# Designing a nanobody against a DUF2528 family protein

The target is a DUF2528 family protein from Gammaproteobacteria: MEIITEQDAFFLVALSASEESSLIELRWEFEKWDHNSIEVTTIIESLIKDGTILLSEREGESFNDYSVNDSLAIAVTWSKSESWNTILFLTEAGDQRWKSEDWGITTMRAKHLMFSNKGSVTHVQ

The starting nanobody, numbered sequentially along its chain: QVQLVESGGGLVQAGGSLRLSCAASGSISDFGGTGWYRQAPGKQRELVAAIGFRGRIFYADSVKGRFTLSRDNAKNTVYLQMNSLKPEDTAVYYCNVRSRGDYWGQGTQVTVSS

In silico complex, binder last:
Amino acid sequence: MEIITEQDAFFLVALSASEESSLIELRWEFEKWDHNSIEVTTIIESLIKDGTILLSEREGESFNDYSVNDSLAIAVTWSKSESWNTILFLTEAGDQRWKSEDWGITTMRAKHLMFSNKGSVTHVQ
Amino acid sequence: QVQLVESGGGLVQAGGSLRLSCAASGSISDFGGTGWYRQAPGKQRELVAAIGFRGRIFYADSVKGRFTLSRDNAKNTVYLQMNSLKPEDTAVYYCNVRSRGDYWGQGTQVTVSS
């Protein structure tokens, strides 16, 4: 299992938010990587506190956005989450940050993190 | 299980248009974000356009203003309208659904002649 850096983890959380992933999908994303030396919860909290991401709750076809404080309280459960309905998303400021692509990793590294497990995708029979 | 069926690829002159479709069998409402990726000969795969679970739409800079992504939840179908096509858009285009394990289509060839 490949070891990732703290900067890789910042990118992976932001990537998950750009895709508006559920917390269970965020958990699965980090299960692909050796992150034992990284405080991922702290990274998620930092991105919430600096206004990059928030959490939202899906109810039918609509979404109810959580406050910063509620997002922080819920985010600590990420590593054991089974939720398909609690998602992370980029705020307006987070979207601008994402477009700048300044996460302290190379474009090649970013593509590796995005696609390493997808390069062997097989069609559903 | 989910199956993805891509259509709409083909050969087109520069400046022309194509519309790609990605239809899912099963319920797309249980799946996360959906996107179009492309891979040109000798190049790495790249994200072209995506729509998130909450409805955020993303376009790569190289296609912004020319391509339009839309989703029809009632038909479990995502569309990519490609206008003002350039030879640089020549690639195999893949549909992806990121939910419960990545689902990919087989790819559809888009060829833009000068």

Every structure and binding effect here is a prediction and may be mistaken.

## The loops facing the target's Glu19 and Glu20

We begin with tyrosine in place of Gly33, serine in place of Phe53 and aspartate in place of Gly101. The result is a large predicted gain, and this design becomes the current lead.

In CDR1, Tyr33 rests against the target's Glu19, which glycine hardly reached. In CDR2, Ser53 gives up phenylalanine's packing against the target's Glu20, Arg58 and Ile87, but keeps the backbone hydrogen bond to Glu20 and adds one to that residue's backbone. Asp101 in CDR3 makes no lasting contact. A small polar group may suit this spot, but the whole nanobody also shifts, and no single mutation can take the credit.

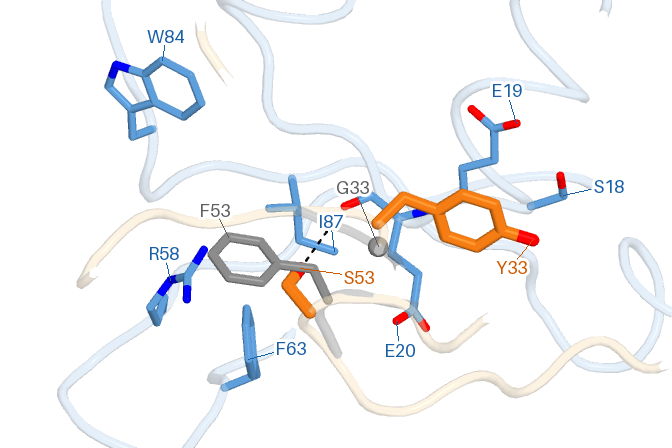
Serine in place of Phe53 and tyrosine in place of Gly33, with old side chains gray, new ones orange and target residues, including Glu19 and Glu20, blue. In every panel, a dashed line is a polar contact in that particular model; the text follows the consensus of the predictions, so the two can differ.

Now take tyrosine in place of Gly32 and glutamine in place of Arg54. Predicted affinity falls sharply, and the nanobody has no reliable placement. Gly32 only grazed the target's Glu25, but Arg54 lay against the target's Glu20, Phe63, Ile87 and Phe89 and formed a salt bridge with its Asp65. Neutral glutamine cannot replace that bridge, which is one plausible cause.

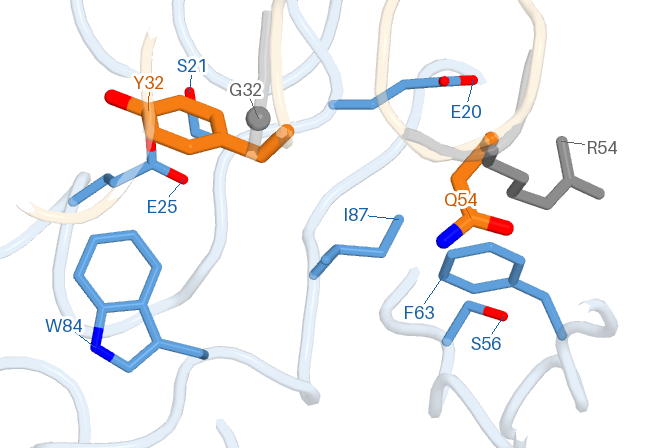
Glutamine in place of Arg54 and tyrosine in place of Gly32, overlaid on the earlier pose near the target's Glu20, Glu25 and Phe63.

## CDR3 and CDR1 near the target's tryptophans

Threonine in place of Arg100, with phenylalanine in place of Tyr103, is expected to reduce affinity. Arginine's long side chain lay against the target's Trp28, whereas threonine only brushes that ring and the target's Trp84. Phe103 gains contact with the target's Val124, and the binder's Asp30 with the target's Arg58, but apparently these do not compensate. We keep the current lead.

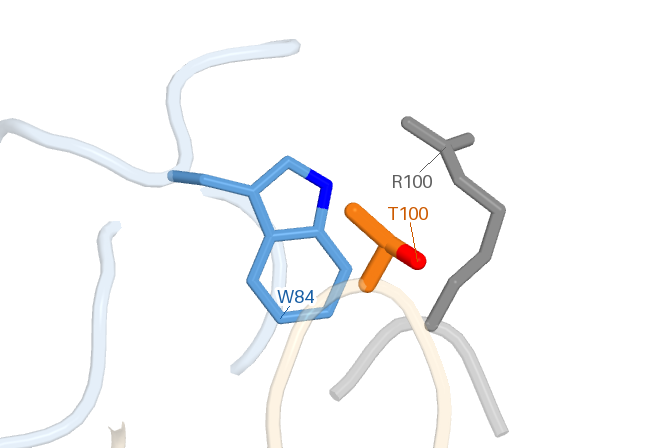
Threonine in place of Arg100 near the target's Trp84, with the old binder overlaid on the new pose.

With tyrosine in place of Asp30 and histidine in place of Ser99, the modelled interaction gets stronger, and both mutations carry forward into the current lead. Asp30 scarcely met the target's Arg58, Trp84 and Asn85. Tyr30 settles against Arg58 and Trp84, and a flat ring is a natural partner for both. His99 holds no steady contact, and serine had only faint ones, so tyrosine is the likelier contributor. In this design the binder's Arg100 lies against the target's Trp84.

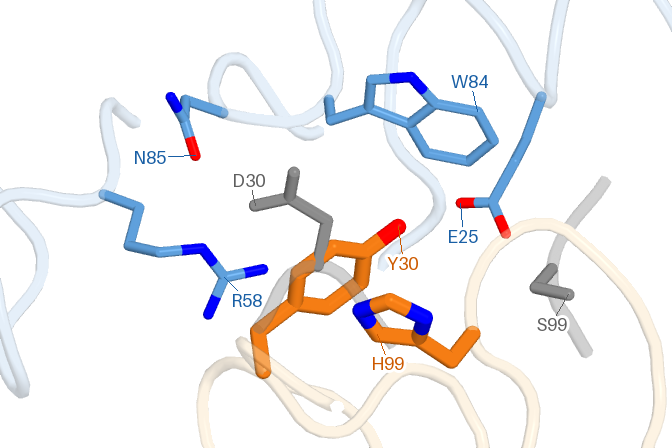
Tyrosine in place of Asp30 and histidine in place of Ser99, with the target's Glu25, Arg58, Trp84 and Asn85.

What about aspartate in place of Tyr30 and glycine in place of Tyr33? This brings a large predicted loss and leaves the pose uncertain. Both positions return to their starting residues, removing the rings that met the target's Arg58, Trp84 and Glu19. Since an earlier lead tolerated Asp30, we can suspect that Tyr33 matters, though it is not tested alone.

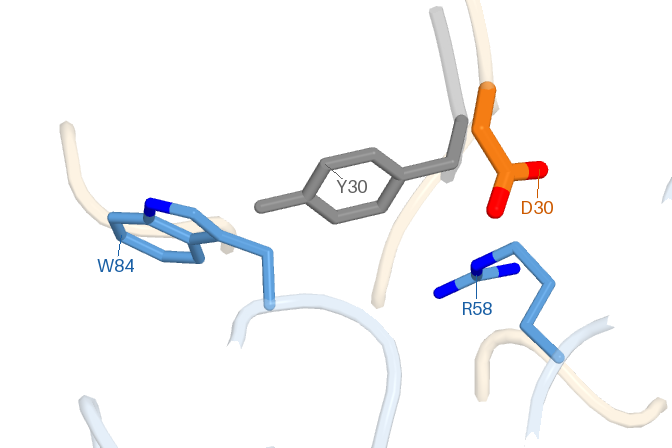
Aspartate in place of Tyr30, overlaid on the earlier pose beside the target's Arg58 and Trp84.

## CDR2 and the target's Glu20, Asp65 and Asp95

The next design has asparagine in place of Gly52, threonine in place of Ser53 and isoleucine in place of Arg56. It is predicted to diminish binding greatly, and no dependable pose emerges.

Consider what Arg56 does in the current lead. It hydrogen bonds to the backbone of the target's Ser18, lies along the target's Ser18, Glu20 and Leu90, and forms a salt bridge with its Asp95. Its own backbone bonds to Glu20. Isoleucine has neither the reach nor the charge, and the other mutations may crowd the loop.

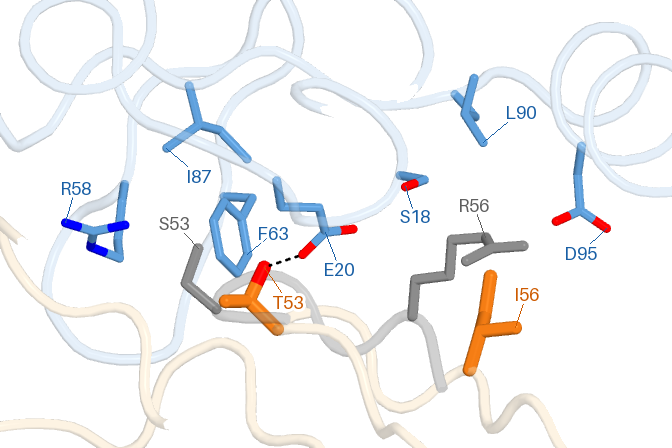
Threonine in place of Ser53 and isoleucine in place of Arg56, with the target's Ser18, Glu20, Leu90 and Asp95.

Phenylalanine in place of Tyr33, serine in place of Arg54 and leucine in place of Arg100 make the modelled interaction much weaker, with no trustworthy placement. Phenylalanine retains a ring and leucine some bulk. Serine, however, is too short to cover the target's Phe63, Ile87 and Phe89 or reach its Asp65, making it the main suspect.

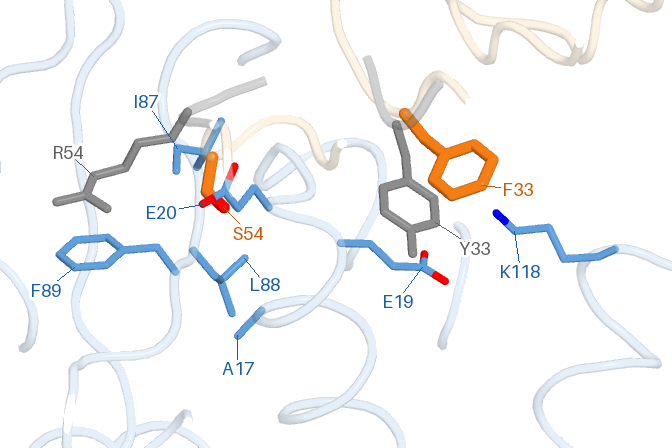
Serine in place of Arg54 and phenylalanine in place of Tyr33, overlaid on the earlier pose near the target's Glu19, Glu20, Ile87 and Phe89.

We then put tyrosine in place of Gly55 and lysine in place of Arg56, and predicted affinity falls a long way. Tyr55 keeps the backbone bond to the target's Glu20 and adds hydrogen bonds to its Glu61. Lys56 preserves its own backbone bond and the salt bridge to the target's Asp95, but loses the hydrogen bond to the target's Ser18 and the packing against Ser18, Glu20 and Leu90. Positive charge alone may be insufficient, or the loop may need glycine's flexibility.

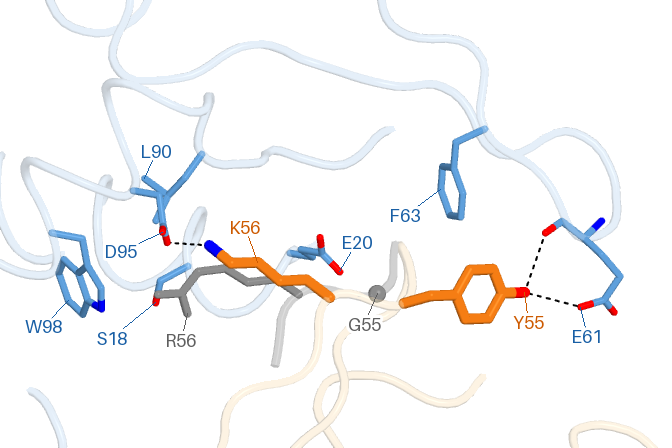
Lysine in place of Arg56 and tyrosine in place of Gly55, with the target's Ser18, Glu20, Glu61 and Asp95.

For arginine in place of Gly52 and isoleucine in place of Arg56, the predicted loss is large, and the pose is unresolved. Gly52 sat at the fringe of the target's Glu19 and Glu20, so a positive charge might seem welcome. Evidently it cannot make up for removing Arg56, and there may be no room for it.

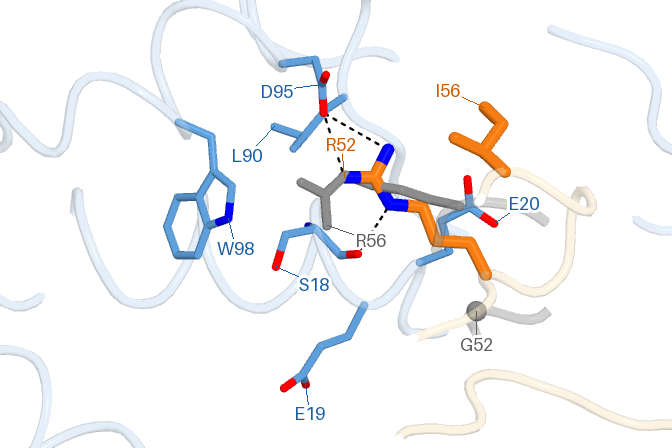
Isoleucine in place of Arg56 and arginine in place of Gly52, near the target's Glu19, Glu20 and Asp95.

Leucine in place of Gly52, paired with tyrosine in place of Arg54, is expected to reduce affinity steeply. The binding position becomes uncertain. Tyrosine could in principle cover the target's Phe63 and Phe89, but it offers no charge to the target's Asp65, while leucine adds bulk near the target's Glu20. Either could be responsible.

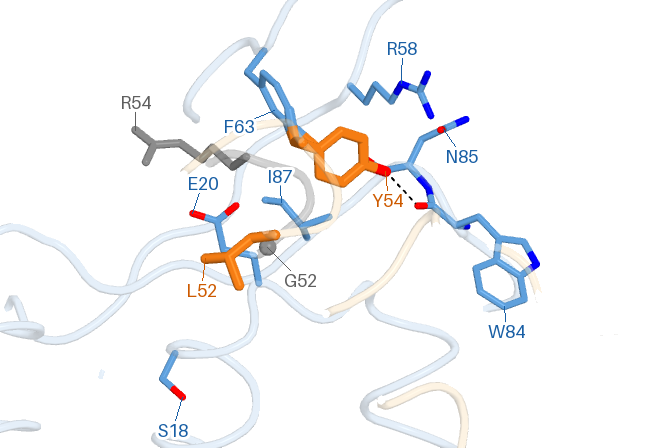
Tyrosine in place of Arg54 and leucine in place of Gly52, with the target's Glu20, Phe63 and Ile87.

Here we have arginine in place of Ser53, tyrosine in place of Gly55 and histidine in place of Arg56. The modelled interaction gets far weaker and lacks a credible pose. All these positions hydrogen bonded to the target's Glu20, so larger side chains at 53 and 55 may distort the loop. Histidine, shorter and usually neutral, is also an unlikely match for the target's Asp95.

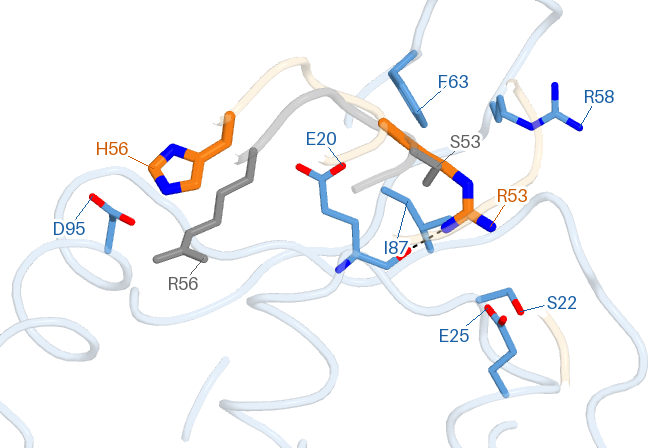
Arginine in place of Ser53 and histidine in place of Arg56, near the target's Glu20, Arg58 and Asp95.

## Across the three loops

With aspartate in place of Tyr33 and glutamate in place of Arg56, predicted affinity falls heavily, and the nanobody cannot be placed with confidence. The old side chains met the target's Glu19 and Asp95, respectively. Both replacements would bring acid up to acid, so repulsion is a reasonable inference.

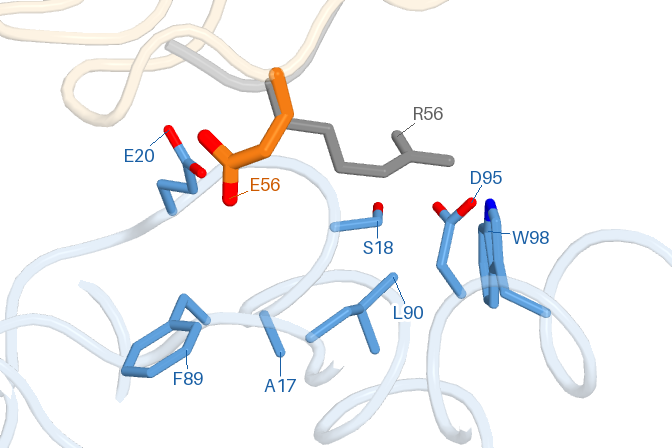
Glutamate in place of Arg56, overlaid on the earlier pose beside the target's Ser18, Glu20 and Asp95.

Glutamate in place of Tyr30, lysine in place of Gly52 and valine in place of Arg100 give a large predicted loss, with the pose in doubt. Glutamate might pair with the target's Arg58, but the design removes both side chains that lay against the target's Trp84. Adding a side chain at binder position 52 could also contribute.

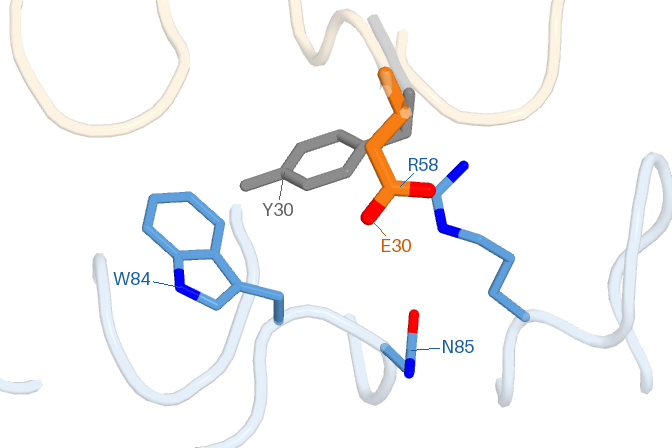
Glutamate in place of Tyr30, with the target's Arg58, Trp84 and Asn85.

Tyrosine in place of both Arg56 and Arg100 is predicted to diminish binding substantially. The nanobody shifts, and Tyr100 maintains contact with the target's Trp84. Tyr56 touches and hydrogen bonds to the target's Asp95, but the salt bridge and the contacts with the target's Ser18, Glu20 and Leu90 are gone. That points to position 56 as the probable cause.

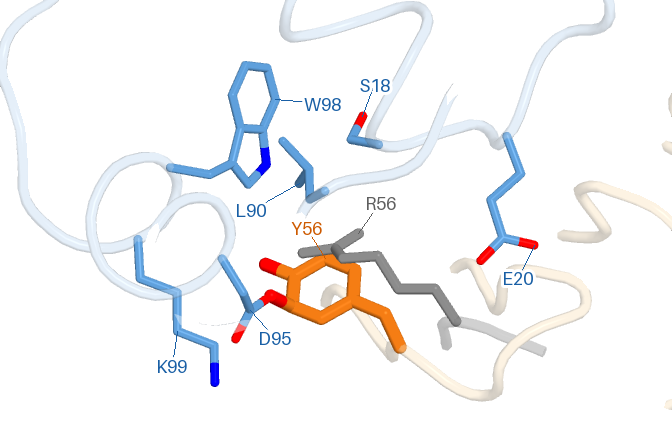
Tyrosine in place of Arg56, with the target's Ser18, Glu20, Leu90 and Asp95.

Suppose we put tyrosine in place of Arg54 and serine in place of both Arg56 and Arg98. The modelled interaction gets much weaker, and no convincing pose remains. These arginines formed salt bridges with the target's Asp65, Asp95 and Glu19, respectively. Removing Arg98 could ease repulsion from the target's Lys118, but that seems a small return for losing the bridges.

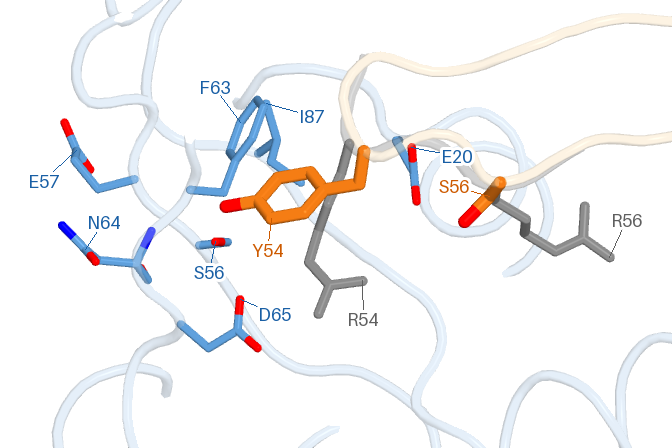
Tyrosine in place of Arg54 and serine in place of Arg56, overlaid on the earlier pose near the target's Glu20, Phe63 and Asp65.

Aspartate in place of Ser53, lysine in place of Arg56 and tyrosine in place of Arg100 are together expected to reduce affinity severely, without a reliable placement. Earlier designs carrying Lys56 or Tyr100 still had a pose. This suggests an added cost from Asp53, which would put a negative charge beside the target's Glu20.

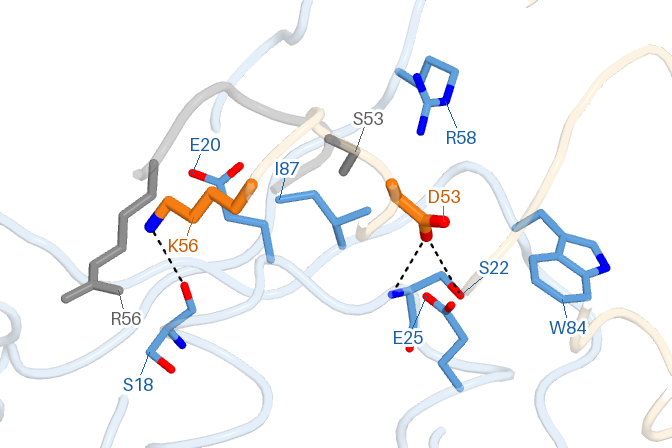
Aspartate in place of Ser53 and lysine in place of Arg56, with the target's Ser18, Glu20 and Arg58.

## What this target wants from a binder

The best design overall is the fourth, carrying Tyr30, Tyr33, Ser53, His99 and Asp101. It has a confidently modelled interface and a large predicted gain over the start.

Its sequence is: QVQLVESGGGLVQAGGSLRLSCAASGSISYFGYTGWYRQAPGKQRELVAAIGSRGRIFYADSVKGRFTLSRDNAKNTVYLQMNSLKPEDTAVYYCNVRHRDDYWGQGTQVTVSS

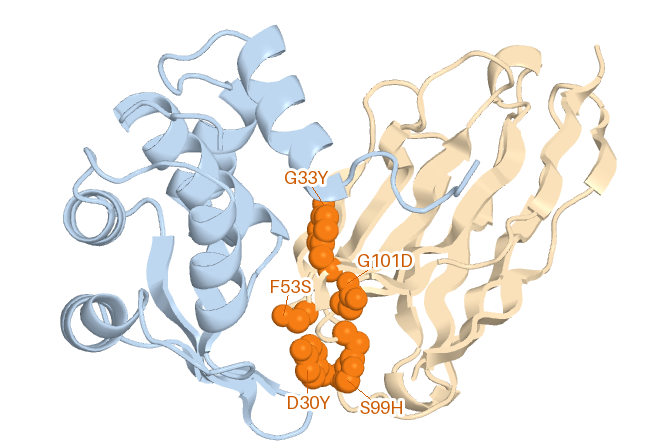
The final complex, with the target pale blue, the binder pale orange and side chains that differ from the start as orange spheres.

The predictions favor a CDR2 whose backbone, from positions 53 to 56, hydrogen bonds to the target's Glu20. They favor small residues at 52, 53 and 55, and arginines at 54 and 56, where length and charge let one side chain both cover hydrophobic surface and reach the target's Asp65 or Asp95.

Around that core, they favor tyrosine at 30 against the target's Arg58 and Trp84, and tyrosine at 33 against its Glu19. The binder's Arg98 pairs with that same glutamate, the long Arg100 meets the target's Trp84, and framework Trp104 touches the target's Thr122.

They disfavor replacing either CDR2 arginine, enlarging the CDR2 glycines, shortening position 100, or placing acids near the target's Glu19, Glu20 and Asp95. Because every design combines mutations, these preferences are inferred from recurring patterns and remain untested one residue at a time.